# Side-chain edits in a minibinder against the anaerobic NTP reductase small subunit

A loop methionine, neighboured by a valine and an aspartate, marked the site on the anaerobic NTP reductase small subunit that an 84-residue minibinder faced with two helices. All structures and binding outcomes described here were computed, and none was measured.

Target sequence: MSSDTYGKLRYADIKDCDMVNGEGVRVSLYVTGCSHACDGCFNASLLNPKNGEPFTDDTMGLILDLLRPDFIQGLTFLGGDPLYKRNLKGVQRIIDEVKSWMPNKDIWLWSGYTLDQLNDEQRKIVESVDVFIDGRYIKDMPTKKPWRGSDNQVQYKIVNSIPVKII

Starting binder sequence: MSERERFEAAAALVRKLGRAFEEHVEEAKAAGDEHMLRFVRLHIEIFYAVVGKILKKNFGFTEEEAEEMIERVLGPDFSFRLFN

The predicted pose of the binder on its target:
């Protein structure tokens, strides 16, 4: 049996020095795969879970290298949906690795699922991050709130595994 | 690290961060992502605040020195060039 440390997780891109997808300067991992149909979603190729590259131990090593400089605040999960069923094992393992090797780096995660829609496995992942932004992007609900793509989305700060809503 | 080396490292980092931000804007333009472009326009101050904080915290700059470094490296019209 081959190793499946990260499950079937795939990614489309890893951005270094990302300043537009969360607080500070970040490394951003754009996973593929999503069950939502979003009108106006600008990266439609991210929705197909077979797109992109397999996430491997080499990929994890790259992310840790990119996170190492002191000025990098943390890691962001986005792209398709990090909480899409085929992504869950890999996303949880990446969070575990980052928290183990670099506990001073924070973790931000966007998902089209709302907090009350999460199953137990998804909830465990969300409780292990620092910031969770929930909800599908809705093109006709513009917002001026930071980090949210549309006004329906809610930002949570995770404090001692408890999501606390940020207005 | 000598003061000269510290200054040069800070300038190189400002250049790297500015280029990464420009690439995000360029990608959003190419994709027709009007939402991302509107977000970046509304929050350009975040870029300057984050870079300034790094210069102060990681390179020991004063607020004025950080502002001068950013302007010198990226130019006074950086924000204008991003969106025009």
């Amino acid at each position: 049996m081959s190793s499946d440390t990260y499950g079937k997780l795939r990614y489309a891109d890893i951005k270094d020095c990302d300043m537009v997808n969360g607080e500070g300067v970040r490394v951003s991992l754009y996973v593929t795969g999503c069950s939502h149909a979003c009108d106006g979603c600008f990266n439609a190729s991210l929705l197909n879970p077979k797109n992109g590259e397999p996430f491997t131990d080499d990929t994890m090593g790259l992310i840790l290298d990119l996170l190492r400089p002191d000025f990098i605040q943390g890691l962001t999960f986005l792209g398709g949906d990090p909480l899409y069923k085929r992504n869950l094992k890999g996303v949880q393992r990446i969070i575990d690795e980052v928290k183990s090797w670099m506990p001073n780096k924070d973790i931000w995660l966007w998902s089209g699922y709302t907090l009350d829609q999460l199953n137990d496995e998804q909830r465990k992942i969300v409780e292990s991050v620092d910031v969770f932004i929930d909800g599908r992007y809705i093109k006709d609900m513009p917002t001026k709130k930071p980090w949210r793509g549309s006004d329906n989305q809610v930002q949570y700060k995770i404090v001692n595994s408890i999501p606390v809503k940020i207005i | 690290m000598s003061e000269r080396e510290r200054f040069e490292a800070a300038a190189a980092l400002v250049r790297k961060l500015g280029r990464a931000f420009e690439e995000h804007v360029e990608e959003a333009k190419a994709a027709g992502d009007e939402h991302m472009l509107r977000f970046v326009r509304l929050h350009i101050e975040i870029f300057y605040a984050v870079v300034g904080k790094i210069l102060k915290k990681n390179f020991g700059f004063t607020e004025e020195e950080a502002e001068e470094m950013i302007e010198r490296v990226l130019g006074p019209d950086f924000s204008f060039r991003l969106f025009n």

Each round applied one binder edit to the baseline, the best design up to that point.

## Round 1: p.Leu17Met

The edit p.Leu17Met in helix 1 was predicted to diminish binding and was dropped. Leucine had rested against target Cys17, Met19 and Val25, whereas methionine missed Val25, and binder Phe21 lost target Met19. The branched side chain probably fitted this nonpolar patch better.

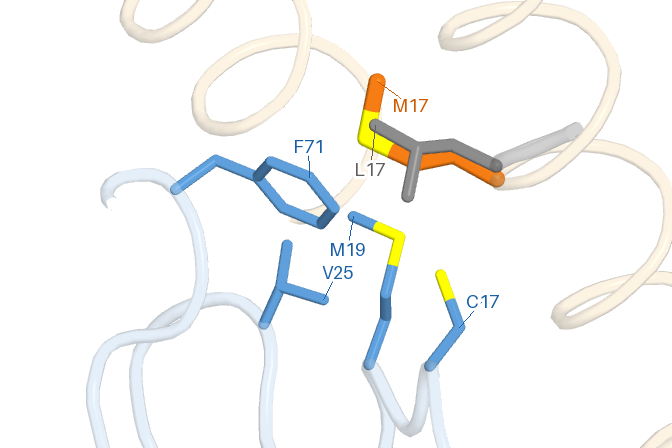
Close-up of p.Leu17Met, with the old side chain gray, the new one orange and target Cys17, Met19, Val25 and Phe71 blue. Here and below, any dashes link polar atoms that lie close in one sampled model; the text follows the consensus of the predictions, so the two can differ.

## Round 2: p.His24Asp

In helix 1, p.His24Asp was predicted to diminish binding sharply and was rejected. Histidine had lain against target Lys15, Asp18 and Val20. Aspartate formed a salt bridge with Lys15 but left Val20 and sat near the negative Asp18, so repulsion and lost packing likely outweighed the bridge.

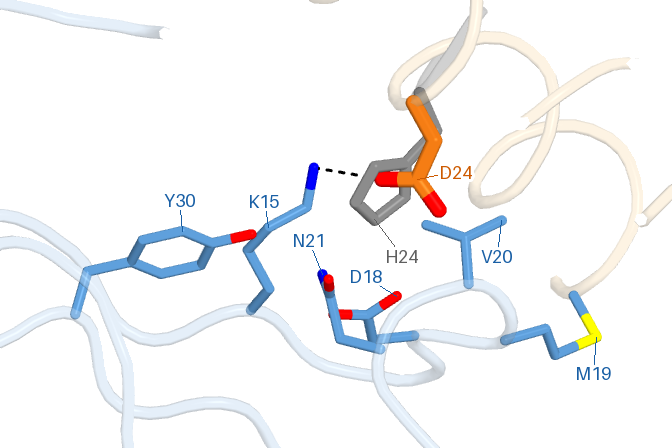
The edit p.His24Asp beside target Lys15, Asp18 and Val20.

## Round 3: p.Lys16Arg

A boost to binding was predicted for p.Lys16Arg in helix 1, which entered the baseline. Both side chains formed a salt bridge with target Asp16 and touched target Cys17. Arginine offers a carboxylate more hydrogen-bonding arrangements, but the unchanged contacts did not explain the gain.

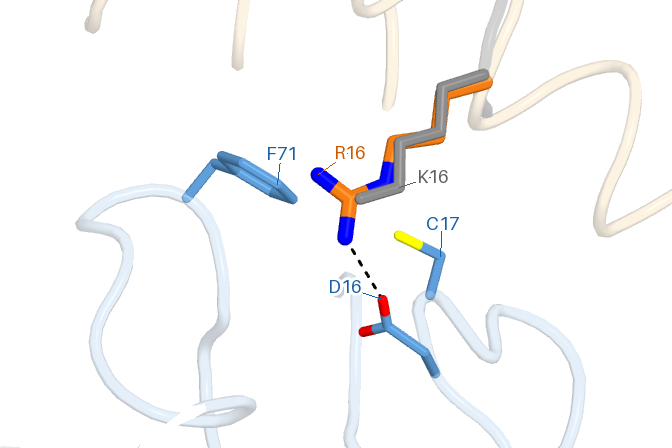
The edit p.Lys16Arg with target Asp16 and Cys17.

## Round 4: p.His35Ile

The helix 2 edit p.His35Ile was predicted to diminish binding and was not kept. Isoleucine preserved packing against target Phe42 and Tyr137 but could not replace histidine's hydrogen bond to Tyr137. New contacts by binder Phe39 and His43 apparently did not compensate, though the cause of the decline remained uncertain.

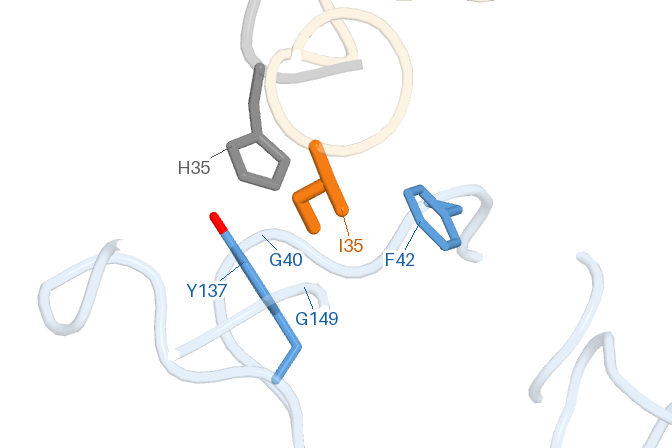
The edit p.His35Ile near target Phe42 and Tyr137.

## Round 5: p.Phe39Tyr

Predicted to boost binding, p.Phe39Tyr in helix 2 was carried forward. In the baseline, phenylalanine only grazed target Val20. Tyrosine hydrogen-bonded to the target's Val20 backbone and Asn21, and settled against Val20, Trp147, Arg148 and Gly149. Binder His24 and His43 also gained hydrogen bonds. The added hydroxyl plausibly anchored the ring between the target loops.

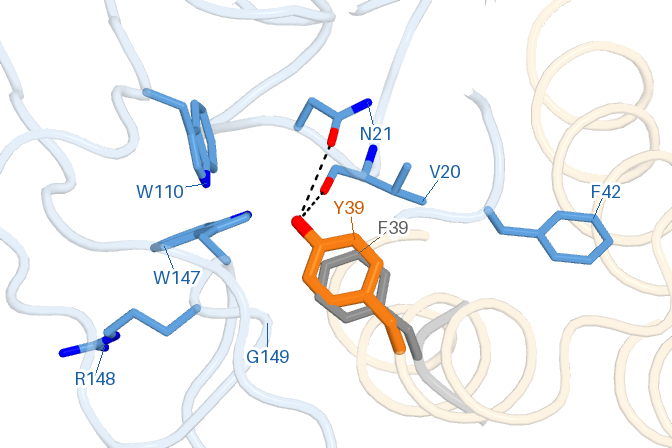
The edit p.Phe39Tyr among target Val20, Asn21, Trp147, Arg148 and Gly149.

## Round 6: p.His43Phe

With p.His43Phe in helix 2, predicted binding diminished greatly, and the baseline stood. Phenylalanine still met target Val20 and Trp147 but gave up histidine's contact with Pro146 and its hydrogen bond to the Trp147 backbone. Binder Tyr39 also lost its packing against target Val20. An aromatic ring without polar atoms seemed insufficient here.

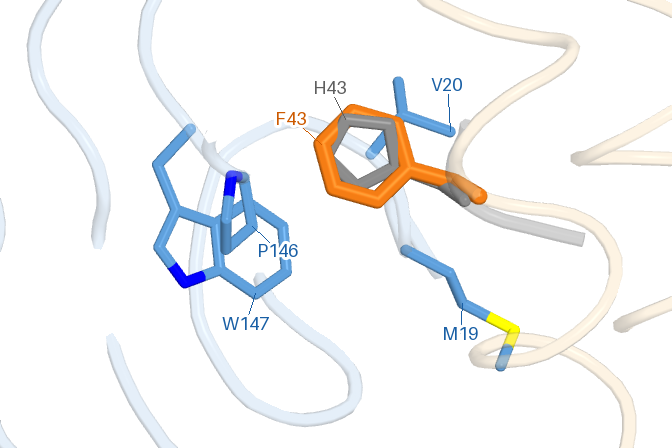
The edit p.His43Phe with target Val20, Pro146 and Trp147.

## Round 7: p.Leu42Glu

The edit p.Leu42Glu in helix 2 was predicted to diminish binding and was discarded. Packing against target Lys144 became a salt bridge, while binder His24, His35 and Tyr39 lost hydrogen bonds. Charge pairing must compete with water, and here it may not have repaid those losses.

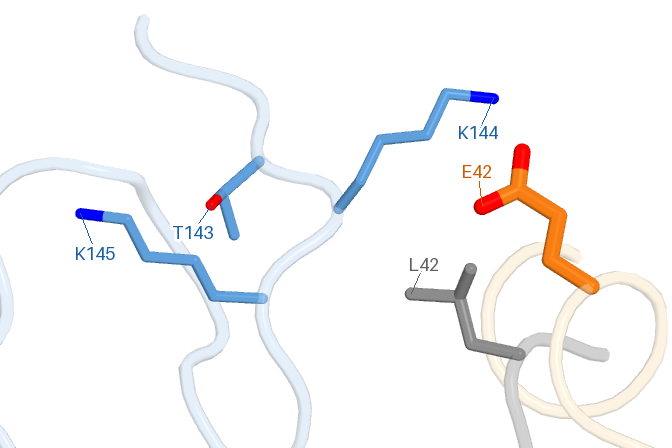
The edit p.Leu42Glu beside target Thr143, Lys144 and Lys145.

## Round 8: p.His24Val

Diminished binding was predicted for p.His24Val, so histidine stayed. Valine merely brushed target Val20, losing the contact with Lys15 and the hydrogen bond to Asp18. The penalty was milder than with aspartate, consistent with removing useful contacts without adding repulsion.

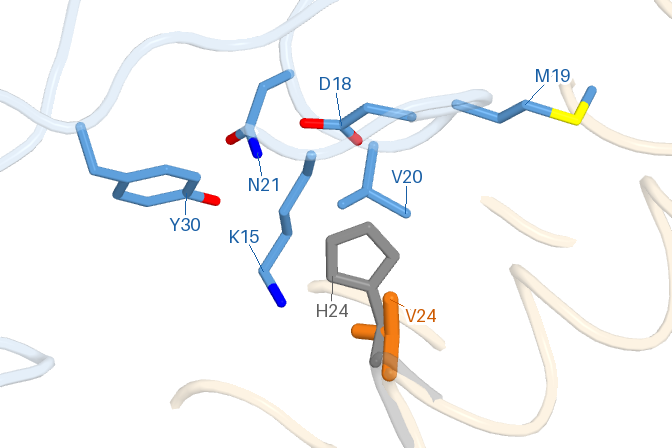
The edit p.His24Val near target Lys15, Asp18 and Val20.

## Round 9: p.Val50Thr

In helix 2, p.Val50Thr was predicted to boost binding and joined the baseline. Threonine, similar to valine in shape but more polar, kept target Gly24 and released Met19. Binder Phe21 gained packing against target Met19, and binder His24 a hydrogen bond to its backbone, while binder Arg16 and Leu17 left target Cys17. Threonine made no hydrogen bond to the target, so the benefit may have been indirect.

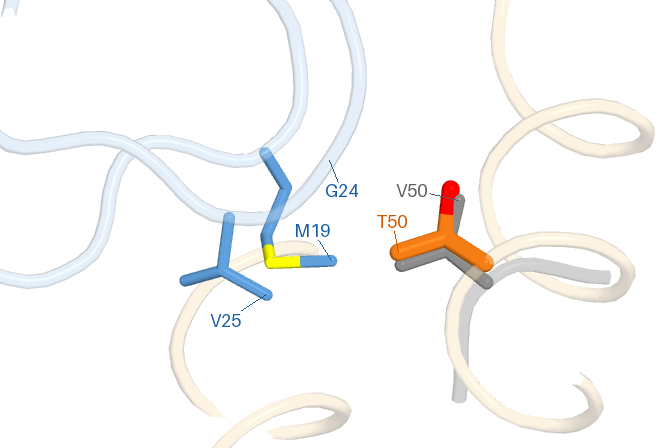
The edit p.Val50Thr with target Met19, Gly24 and Val25.

## Round 10: p.Ala20Thr

The helix 1 edit p.Ala20Thr was predicted to diminish binding and was set aside. Threonine retained alanine's contact with target Cys17 and added a hydrogen bond to its backbone. However, the newly gained contacts of binder Phe21 and His24 with target Met19 disappeared, perhaps because the extra bulk shifted the helix.

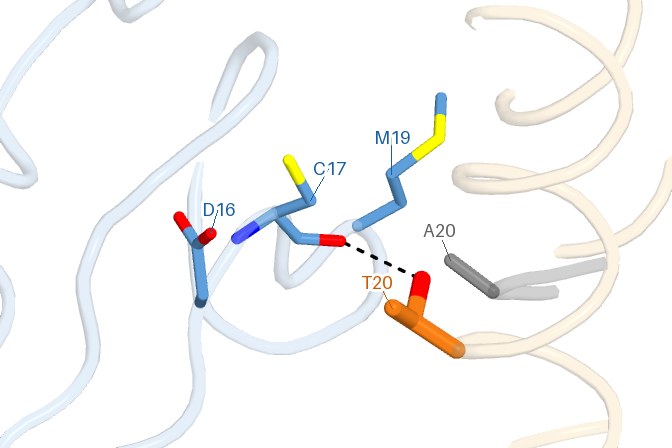
The edit p.Ala20Thr beside target Asp16, Cys17 and Met19.

## Round 11: p.Leu17Arg

Predicted binding diminished steeply with p.Leu17Arg, and leucine remained. It had packed against target Met19 and Val25, but the variant could not be placed reliably, leaving its contacts unknown. A long, charged side chain probably suited this nonpolar patch poorly.

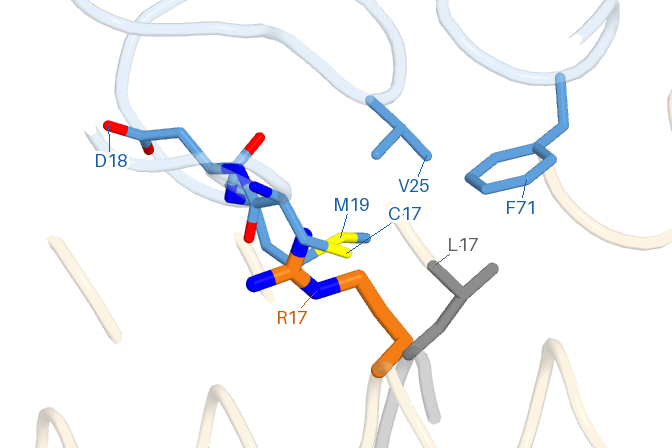
The p.Leu17Arg variant laid onto the earlier design's pose, with target Cys17, Met19 and Val25.

## Round 12: p.Phe47Arg

The edit p.Phe47Arg in helix 2 was predicted to diminish binding severely and was rejected. Phenylalanine had leaned on target Met19. Arginine touched both Met19 and Val20 and hydrogen-bonded to their backbone, but binder His24 lost its hydrogen bonds to target Asp18 and Met19. That disruption, and a charge amid nonpolar groups, likely outweighed the new bonds.

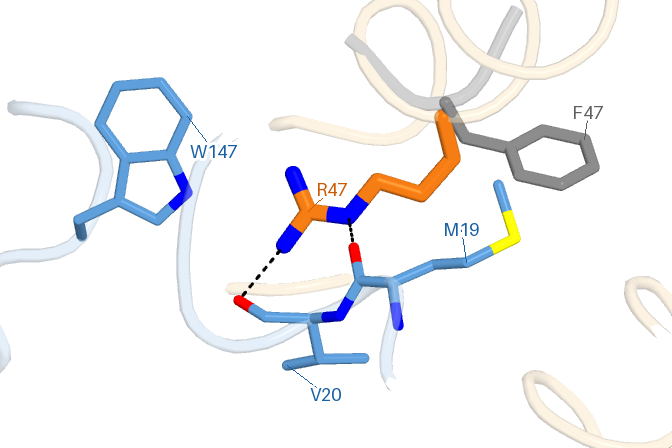
The edit p.Phe47Arg with target Met19, Val20 and Trp147.

## Round 13: p.His35Gly

Binding was predicted to stay about level after p.His35Gly, and the baseline was retained. Histidine had hydrogen-bonded to target Tyr137 and touched Lys139, whereas glycine only skimmed target Phe42 and Tyr137. The bond therefore seemed dispensable, and isoleucine's earlier penalty may instead have reflected its branched, nonpolar bulk.

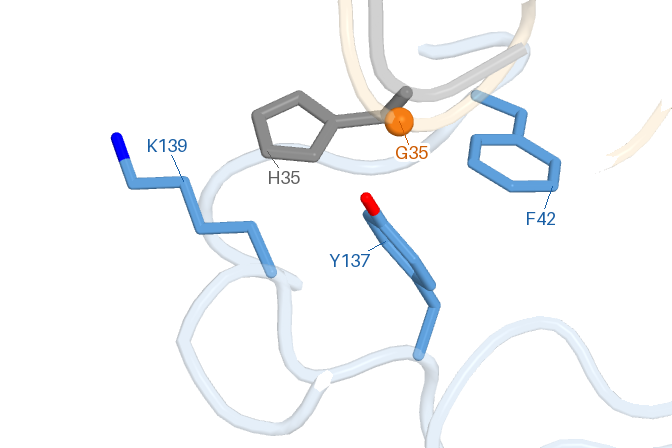
The edit p.His35Gly near target Phe42, Tyr137 and Lys139.

## Round 14: p.Met36Arg

In helix 2, p.Met36Arg left predicted binding essentially unchanged and was not adopted. Both side chains lay against target Phe42, suggesting that arginine's long stem could stand in for methionine.

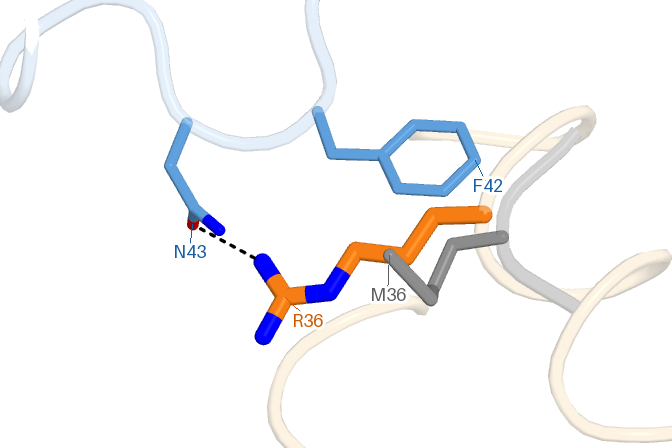
The edit p.Met36Arg beside target Phe42 and Asn43.

## Round 15: p.Asn58Tyr

No appreciable change in binding was predicted for p.Asn58Tyr in helix 2, so asparagine stayed. It had scarcely reached target Asp70 and Phe71, while tyrosine packed against both and hydrogen-bonded to the Asp70 backbone. Binder Phe21 and His24 lost contacts with target Met19, possibly offsetting the gain, although the same losses carried no evident cost with p.Met36Arg.

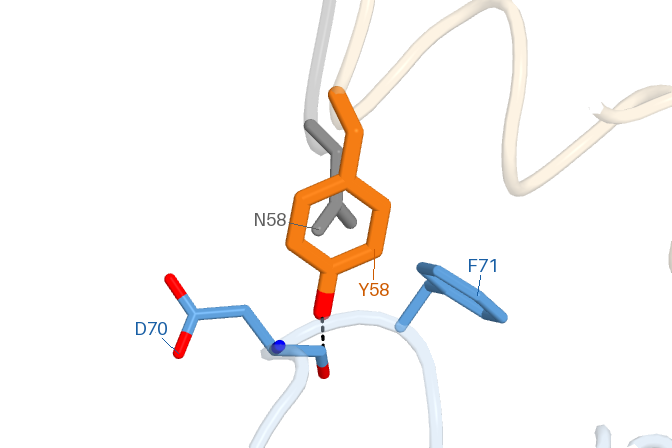
The edit p.Asn58Tyr with target Asp70 and Phe71.

## Round 16: p.Leu42Gly

The edit p.Leu42Gly was predicted to leave binding much the same and was not carried forward. Glycine gave up leucine's packing against target Lys144 and found no stable replacement. That packing thus appeared minor, implying that glutamate's penalty arose from what it introduced.

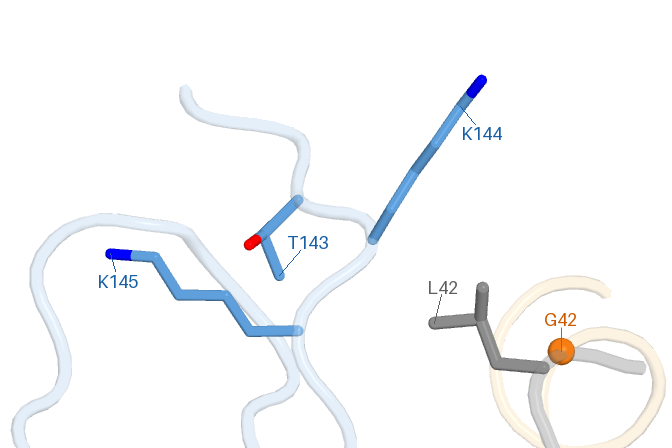
The edit p.Leu42Gly near target Thr143, Lys144 and Lys145.

## The design with p.Lys16Arg, p.Phe39Tyr and p.Val50Thr

The best design combined these three edits, which together were predicted to boost binding greatly over the start. Its interface was modelled with confidence.

Final binder sequence: MSERERFEAAAALVRRLGRAFEEHVEEAKAAGDEHMLRYVRLHIEIFYATVGKILKKNFGFTEEEAEEMIERVLGPDFSFRLFN

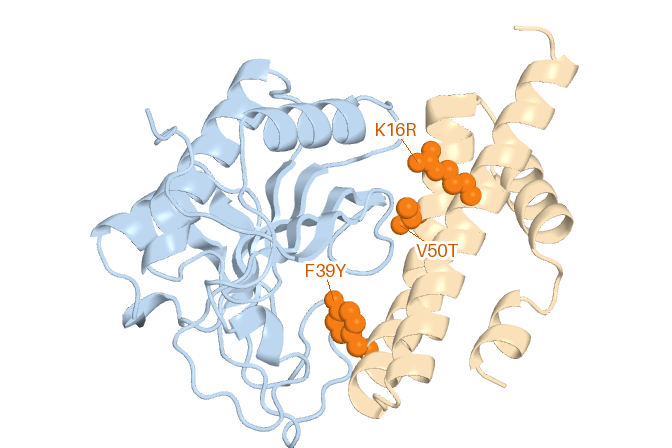
The whole final complex, with the target pale blue, the binder pale orange and the side chains changed by p.Lys16Arg, p.Phe39Tyr and p.Val50Thr as orange spheres.

## What the target wants from a binder

The predictions favored nonpolar packing around target Met19, supplied by binder Leu17, Phe21 and Phe47, with a small Ala20 against target Cys17. They also favored rings that both pack and hydrogen-bond: binder His24 at target Asp18, binder Tyr39 at target Val20 and Asn21, and binder His43 at target Trp147. Arginine was preferred at binder position 16, opposite target Asp16, and threonine at position 50, beside target Gly24. Binder Leu13 and Ile54 covered target Phe71, and binder Glu27 paired with target Lys15, though these positions, like binder Phe21, were never varied.

Binder positions 35 and 42 tolerated glycine, 36 arginine and 58 tyrosine, all without predicted gain. The predictions disfavored arginine at 17 or 47, aspartate at 24 and phenylalanine at 43 most strongly, followed by methionine at 17, threonine at 20, valine at 24, isoleucine at 35 and glutamate at 42. New salt bridges or hydrogen bonds brought no predicted benefit when existing contacts with the target's Met19 loop were lost alongside them.